# Side-chain changes in a nanobody designed against an Eikenella DUF2147 protein

The target is a DUF2147 domain-containing protein from Eikenella.

Target sequence: MKAFLPFLLLATALPAIARPPADFSGHWVGREVDGSIDNQFKMSLEQQGDTVSGKWSHSISRASQENVPDSSGKVRGIIRNGRLTLEYCTEKSPAPQSSLYPPCPQYHRSFGYYVLQSDDTLMERKDNGFRPETYIIWHRDRKN

Starting nanobody, numbered sequentially rather than by an antibody scheme: EVQLVESGGGLVQAGGSLRLSCVASGINIGRHILAWYRQPPGNERDWVATIPGDDAEYADSVKGRFTVSRDNAKNTLYLQMNSLEPEDTATYYCWDAYAKIWGQGTLVTVSS

The predicted pose of the binder on its target:
Amino acid sequence: MKAFLPFLLLATALPAIARPPADFSGHWVGREVDGSIDNQFKMSLEQQGDTVSGKWSHSISRASQENVPDSSGKVRGIIRNGRLTLEYCTEKSPAPQSSLYPPCPQYHRSFGYYVLQSDDTLMERKDNGFRPETYIIWHRDRKN
Amino acid sequence: EVQLVESGGGLVQAGGSLRLSCVASGINIGRHILAWYRQPPGNERDWVATIPGDDAEYADSVKGRFTVSRDNAKNTLYLQMNSLEPEDTATYYCWDAYAKIWGQGTLVTVSS
Repeated sequence: MKAFLPFLLLATALPAIARPPADFSGHWVGREVDGSIDNQFKMSLEQQGDTVSGKWSHSISRASQENVPDSSGKVRGIIRNGRLTLEYCTEKSPAPQSSLYPPCPQYHRSFGYYVLQSDDTLMERKDNGFRPETYIIWHRDRKN
Repeated sequence: EVQLVESGGGLVQAGGSLRLSCVASGINIGRHILAWYRQPPGNERDWVATIPGDDAEYADSVKGRFTVSRDNAKNTLYLQMNSLEPEDTATYYCWDAYAKIWGQGTLVTVSS
């Protein structure tokens, strides 16, 4: 008399989890030190489908200890093939407005594009004819 | 100390040309958004041209006559001004939008 061993296949195979769409939403901080100038760039972005909207700011500090006013304004953009292109307009600036950074609600396109390197890292890039050149590496501010 | 120093201004007759220079020190301007502004006598400072990288944008009043350029090896911004008109008379300033600093200015006078 041979007992049938029940083949209990413990199915540990989870269903394939669809990779979530790229999400540019969040608070992003970029920093660049150039000589005695410490630049801080911030963006607060909100993604809806293939569109992005938000705000930007730029502050500096320097060894001269001058009080230099911040620049700030609005940003909008479009995602295409994993690349975010942004347009900027200015609400505050220490210099008169130019056609490159018009007063809101008139926008001007940025020169480069943005790629999510990871959930917490956003790469600002420009093509230089041979390979992309990275300008600013932005990090997600998790405290918000 | 971070500085921008303009030079190359002077007196020129209408139809003439001048080349302005803006030399930076204490910073590297290579990837900065740089601009030229001008202040006519008794008036506000007006935008002339901006160079955010390798391309440039110009005010309508100077398009086709003025050319902005940079030489990163010399840390210098240039403004080539051709076909000058008396209305181009002003003190010319360079501006670095990343460093948020002005130069001291250079006077251009165009006589008729």

However plausible, the structures and binding effects described here are computed, not measured.

1. Applied to the starting nanobody, Gly26Gln/Ile27Ser is predicted to disfavor binding. Both positions lie in CDR1 at the margin of the interface, where Gly26 grazes the target's Gly35 and Ser36, and Ile27 its Asp34 and Ile37. The variant cannot be placed reliably, and such light contacts do not explain the loss. The starting sequence remains the working design.

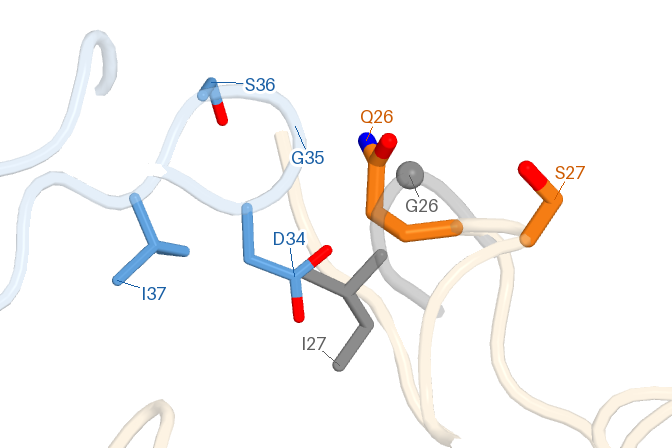
Gly26Gln/Ile27Ser overlaid on the earlier pose, with old side chains gray, new ones orange, and target Asp34, Gly35, Ser36 and Ile37 blue. Dashes in these pictures mark polar contacts in a single prediction; the text goes by what most predictions agree on, which may be fewer bonds.

2. The Ala97Met/Lys100Asp variant has far weaker predicted binding than the working design. In CDR3, Ala97 only brushes target His58, whereas Lys100 lies against target His58, Ile60 and Val68 and hydrogen-bonds to Ser71 and the backbones of His58 and Pro69. A short, acidic aspartate probably cannot replace that reach or donate those bonds, although the variant's pose is uncertain and the methionine may share the blame.

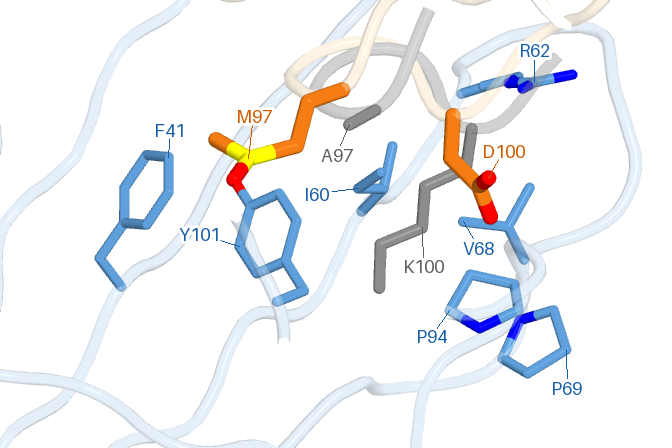
Ala97Met/Lys100Asp with target residues including Ile60, Val68, Pro69 and Pro94.

3. The computed outcome of Tyr98Arg/Lys100Glu is a loss of target engagement. The pair removes the CDR3 ring that rests on target Phe41, together with the lysine's hydrogen bonds around target His58. No dependable pose emerges, but both sites offer nonpolar surface that the new charged groups may suit poorly.

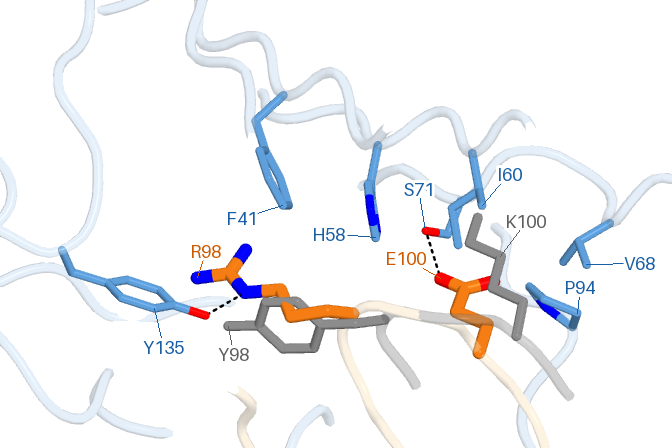
Tyr98Arg/Lys100Glu with target Phe41, His58, Ile60 and Ser71.

4. The binder with Arg31Leu/Pro52Met/Ala99Asn is expected to bind less avidly than the working design. Each CDR has a contact altered: Arg31 lies against target Tyr135, Pro52 meets target Leu100, and the backbone of Ala99 hydrogen-bonds to target Arg62. Without a trustworthy model of the new complex, the loss cannot be traced to any one change.

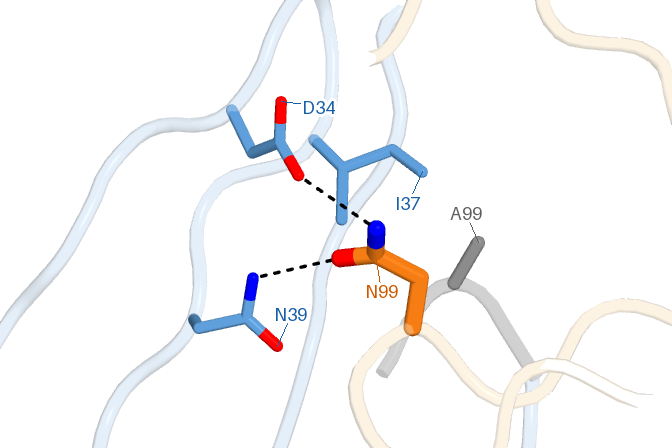
Ala99Asn beside target Asp34, Ile37 and Asn39.

5. With Glu57Ser/Tyr98Asn/Ile101Leu in place, modelled engagement is worse than that of the working design. Glu57 in CDR2 only skims target Ser99 and His108, and Ile101 in CDR3 scarcely reaches target Arg62. The one substantial contact at stake is between Tyr98 and target Phe41, so shrinking that ring to a polar amide is a reasonable suspect, though the new contacts are unresolved.

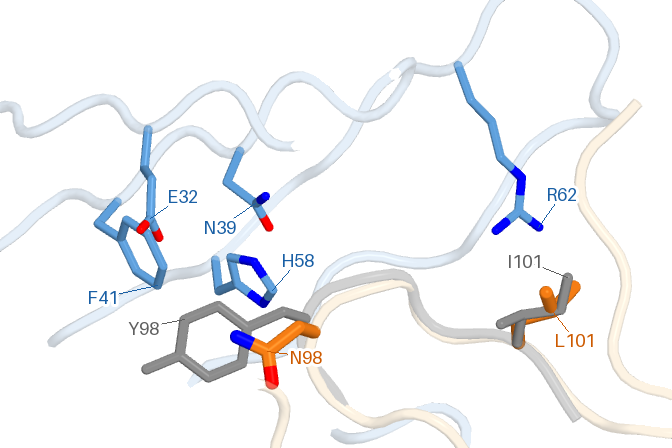
Tyr98Asn/Ile101Leu with target Glu32, Phe41, His58 and Arg62.

6. Glu57Asn/Lys100Gly likely makes a poorer binder, according to the prediction. Glu57 has little contact to lose, but glycine at 100 deletes the whole side chain that spans target His58, Ile60 and Val68. The variant has no settled placement; an unfilled site and a more flexible CDR3 are both plausible causes.

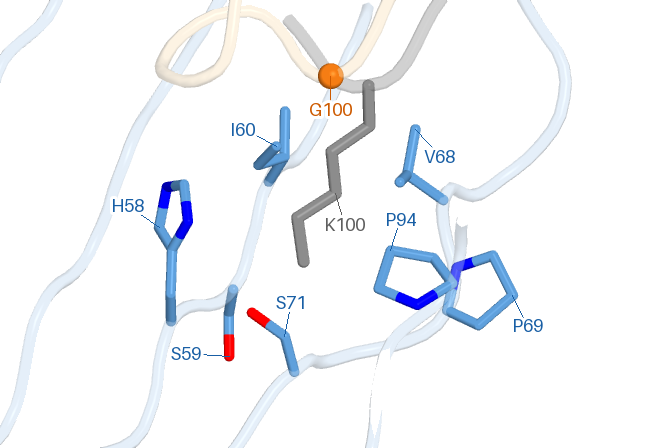
Lys100Gly among target His58, Ile60, Val68, Pro69 and Ser71.

7. Applied to the working design, Asp55Arg/Glu57Leu/Trp95Tyr strongly disfavors predicted binding. Asp55 originally rests against target Phe111, and Trp95 in CDR3 covers target Pro94 and Ala95. CDR2 loses two acidic groups and gains a positive charge near target Lys126, while tyrosine offers less surface than tryptophan. Either effect could matter, and the pose is too uncertain to separate them.

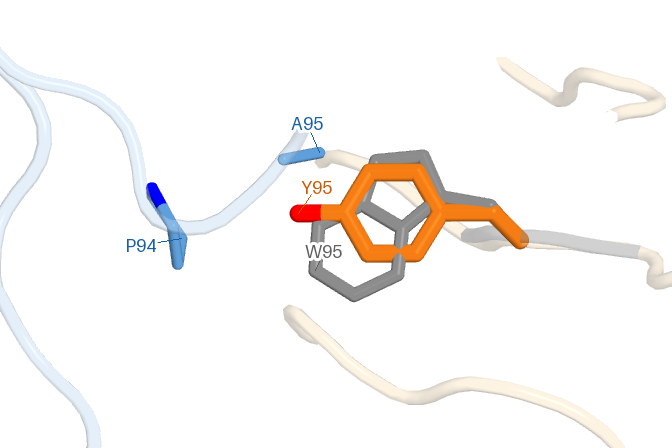
Trp95Tyr overlaid on the earlier pose, beside target Pro94 and Ala95.

8. For the Arg31Phe/Tyr98Gln variant, computed binding is far weaker than that of the working design. The changes replace the residues that meet target Tyr135 and Phe41, and no reliable arrangement is found. Arginine, asparagine and glutamine at binder position 98 have now all accompanied losses, suggesting a preference for an aromatic ring, although none is tested alone.

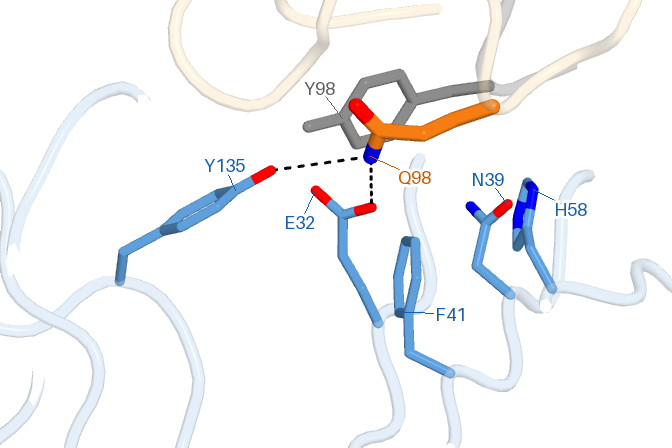
Tyr98Gln with target Glu32, Asn39, Phe41 and Tyr135.

9. The predicted outcome of Pro52Arg/Ala56Gly/Tyr98Trp is a large improvement. Trp98 keeps the contact with target Phe41, extends to Glu32 and Ile136, and bonds through its backbone to His58. In CDR2, Arg52 trades proline's contact with target Leu100 for one with Phe111 and a hydrogen bond to Tyr88; position 56 has no persistent contact before or after. Elsewhere, binder Asp55 gains a salt bridge to target Lys126 and Trp95 gains packing and a hydrogen bond with target Tyr101, while binder Ile33 draws away from target Leu100 and Tyr101. The larger ring at 98 plausibly fills its site better, but cannot take sole credit. This variant becomes the working design.

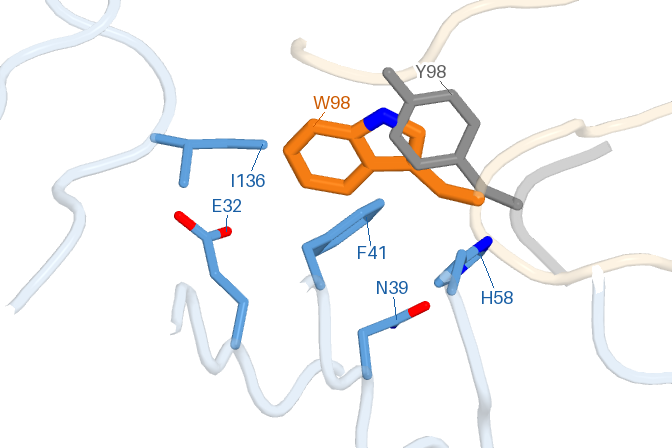
Tyr98Trp with target Glu32, Phe41, His58 and Ile136.

10. The binder with Ala35Ser/Asp55Gly/Lys100Arg is expected to bind far less avidly than the new working design. Arg100 retains the lysine's partners and adds target Asp70, while Ser35 gives up only a faint contact with target Leu100. Gly55, however, forfeits the salt bridge to target Lys126, and binder Arg52 and Trp95 lose their links to target Tyr88 and Tyr101, respectively. These losses may outweigh anything the arginine adds, or its bulk may itself be unwelcome.

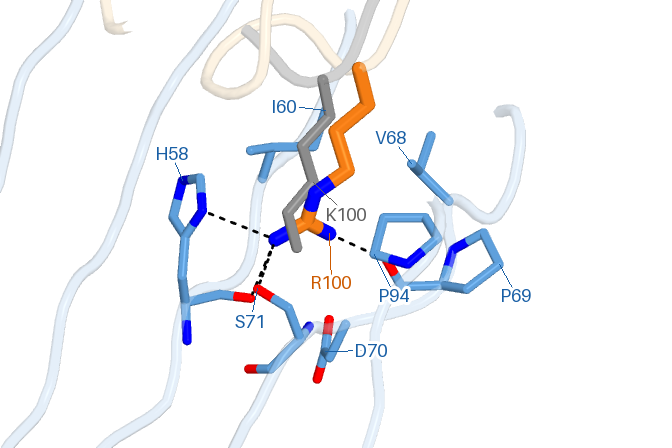
Lys100Arg among target His58, Ile60, Asp70 and Ser71.

11. With Ile27Val/Arg52Glu/Trp95Phe in place, the target is predicted to be engaged far worse. Val27 still meets target Asp34. Glu52 stays against target Phe111 but loses the bond to Tyr88, and the salt bridge from binder Asp55 to target Lys126 disappears. Phe95 keeps target Ala95 and Tyr101 but no longer reaches Pro94 and, lacking the indole nitrogen, cannot hydrogen-bond to Tyr101. Both the charge reversal and the smaller ring could contribute.

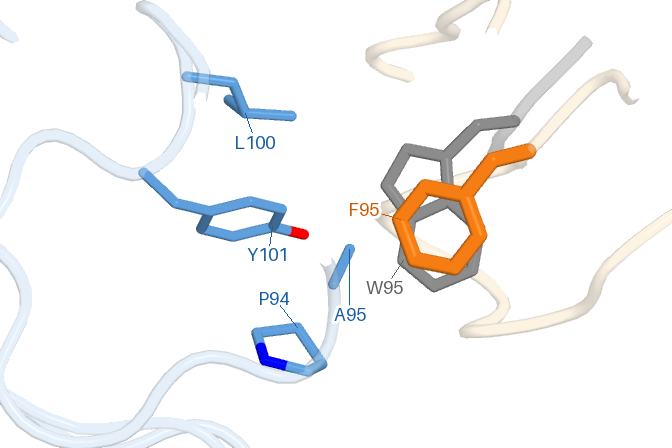
Trp95Phe with target Pro94, Ala95, Leu100 and Tyr101.

12. Ile33Tyr/Lys100Leu is computed to give a better binder than the working design. In CDR1, Tyr33 settles against target Leu100 and Phe111, which isoleucine hardly reaches. The binder's new Leu100 gives up the lysine's side-chain hydrogen bonds but still meets target His58, Ile60 and Pro94, suggesting that nonpolar packing can suffice there. Binder Thr50 and Arg52 also close on target Leu100, and Thr50 bonds to target Ser99. The gain comes despite lost hydrogen bonds from His32 and Arg52 to target Asp34 and Tyr88, and lost contact between Trp98 and target Ile136. Both changes are carried forward.

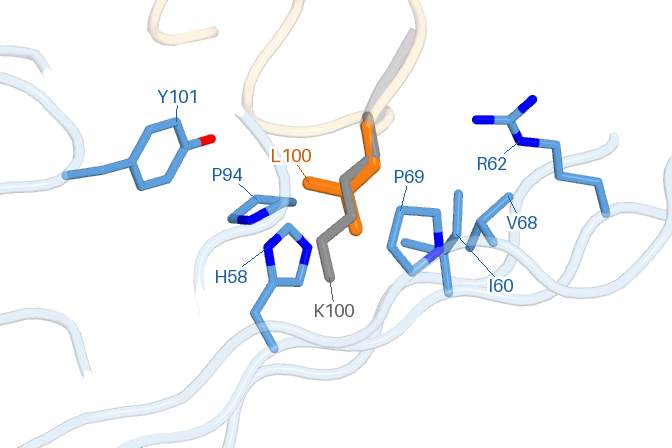
Lys100Leu among target His58, Ile60, Arg62 and Pro94.

13. Applied to this working design, Gly26Asn/Asn28Thr is roughly binding-neutral in the prediction. Position 26 remains at the fringe, near target Gly35. Thr28 hydrogen-bonds to target Asp34 through its backbone just as Asn28 does, which may explain why this side-chain swap matters little. Neither change is kept.

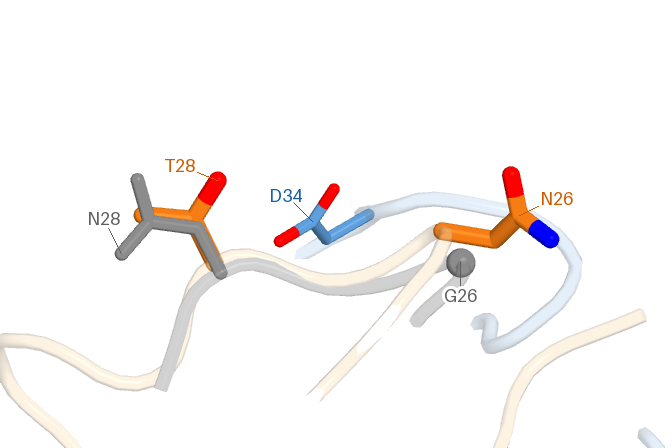
Gly26Asn/Asn28Thr beside target Asp34.

14. The Glu57Thr/Trp95Ser variant shows far weaker modelled binding than the working design. By this stage Glu57 touches and hydrogen-bonds to target Ser99, and Trp95 spans target Pro94, Ala95 and Tyr101. The variant cannot be positioned with confidence, but serine is unlikely to cover that surface. Tyrosine, phenylalanine and serine at binder position 95 all accompany large losses, pointing to a need for tryptophan, though always alongside other changes.

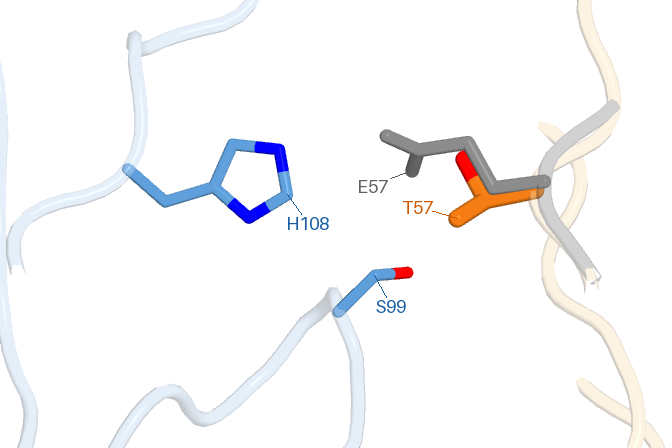
Glu57Thr overlaid on the earlier pose, beside target Ser99 and His108.

15. The expected outcome of Tyr33Phe/Ile101Lys is improved engagement. Phe33 lies against target Leu100 and Phe111 as tyrosine does, so the hydroxyl appears dispensable. Lys101 gives up isoleucine's contact with target Arg62 and finds no lasting partner. Binder His32 regains its bond to target Asp34, and binder Leu100 reaches target Asp70. Trp98 recovers target Ile136 but loses a hydrogen bond to target Glu32, and both Trp98 and Ile27 release target Asp34. These mixed shifts do not clearly explain the gain. Both changes enter the working design.

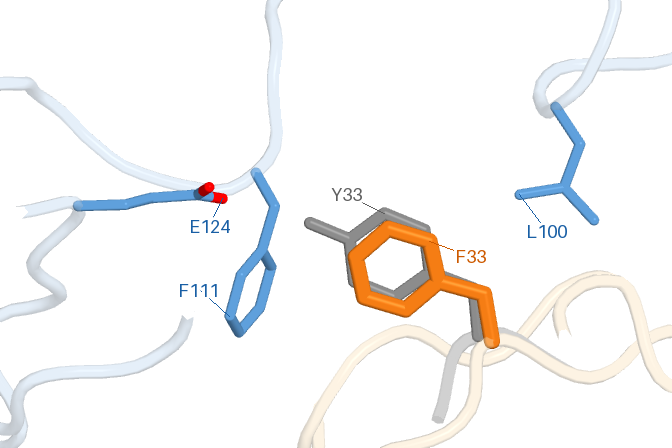
Tyr33Phe with target Leu100, Phe111 and Glu124.

16. The binder with Phe33Ile/Leu100Tyr is predicted to bind far less avidly. Ile33 keeps target Leu100 but loses Phe111. Tyr100 leaves target His58, Ile60 and Asp70 for Val68 and Pro69, keeping Pro94 and adding a backbone bond to Arg62, as though the ring fits poorly where leucine sits. Binder Arg52 moves from target Leu100 to Tyr135 and a salt bridge with Glu124, while binder Arg31 and Thr50 lose contacts with target Tyr135 and Ser99. The new interactions apparently fail to compensate.

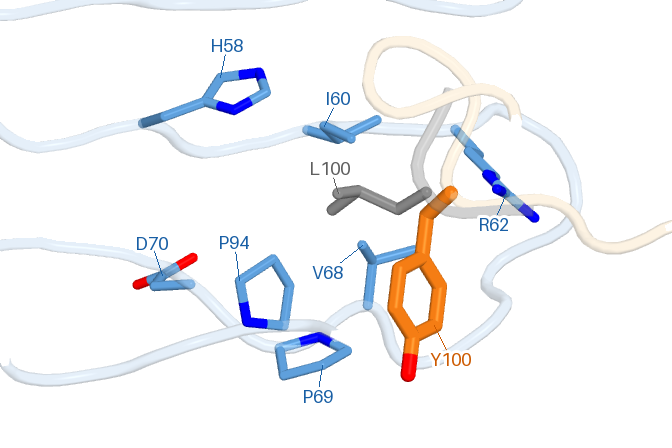
Leu100Tyr among target His58, Ile60, Val68, Pro69 and Pro94.

17. With Arg31Phe/Ala99Trp in place, computed engagement is far worse than that of the working design. Arg31 now forms a salt bridge with target Glu32 and lies along Tyr135, bonding to its backbone; a phenylalanine side chain can supply neither polar interaction. Ala99 lightly touches target Ile37 and Ile60, where tryptophan might be crowded. Both explanations are tentative, since the variant yields no convincing pose.

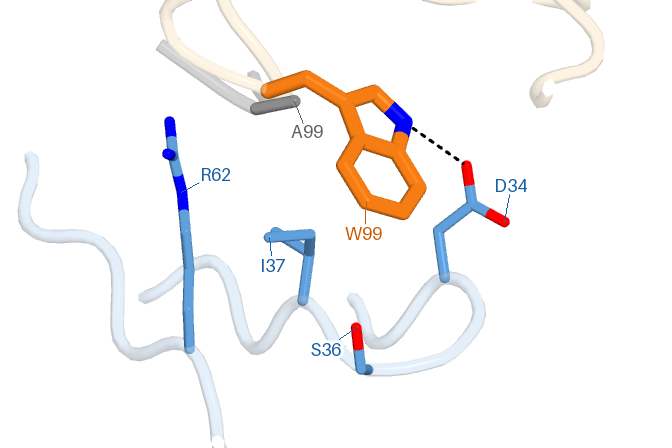
Ala99Trp with target Asp34, Ser36, Ile37 and Arg62.

The best design overall is that of round 15. It carries Ile33Phe/Pro52Arg/Ala56Gly/Tyr98Trp/Lys100Leu/Ile101Lys, has a confidently modelled interface, and is predicted to bind far better than the starting nanobody.

Final sequence: EVQLVESGGGLVQAGGSLRLSCVASGINIGRHFLAWYRQPPGNERDWVATIRGDDGEYADSVKGRFTVSRDNAKNTLYLQMNSLEPEDTATYYCWDAWALKWGQGTLVTVSS

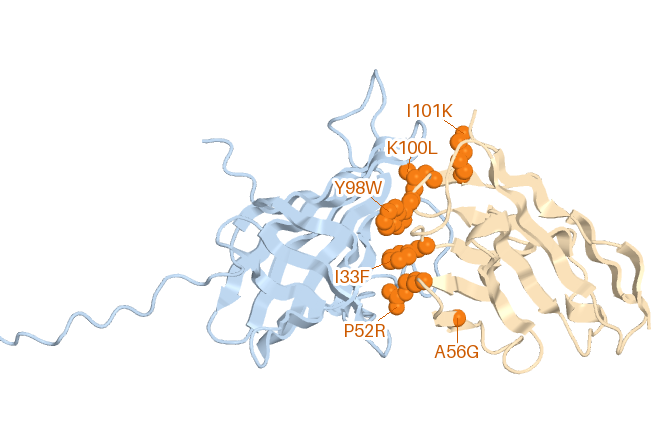
The final complex, with the target pale blue, the binder pale orange, and side chains that differ from the start as orange spheres.

The predictions favor a binder built around aromatic and aliphatic packing. In CDR3 this means tryptophan at 95 against target Pro94, Ala95 and Tyr101, tryptophan at 98 against target Glu32, Phe41 and Ile136, and leucine at 100 against target His58 and Ile60. Target Leu100 and Phe111 are best served by phenylalanine at binder position 33, with arginine at 52 alongside. Framework Tyr37, Trp47 and Trp102, never varied, support the target loop from Ala95 to Ser99.

Around this core, the predictions favor keeping the polar pairs: binder Arg31 with target Glu32, His32 with target Asp34, Asp55 with target Lys126, and Glu57 with target Ser99 and His108. They argue against smaller residues at binder position 95, polar nonaromatic ones at 98, phenylalanine at 31, glutamate at 52, loss of the acid at 55, and acidic residues, glycine, arginine or tyrosine at 100. Because every round combines changes, each preference remains an inference from their joint effects.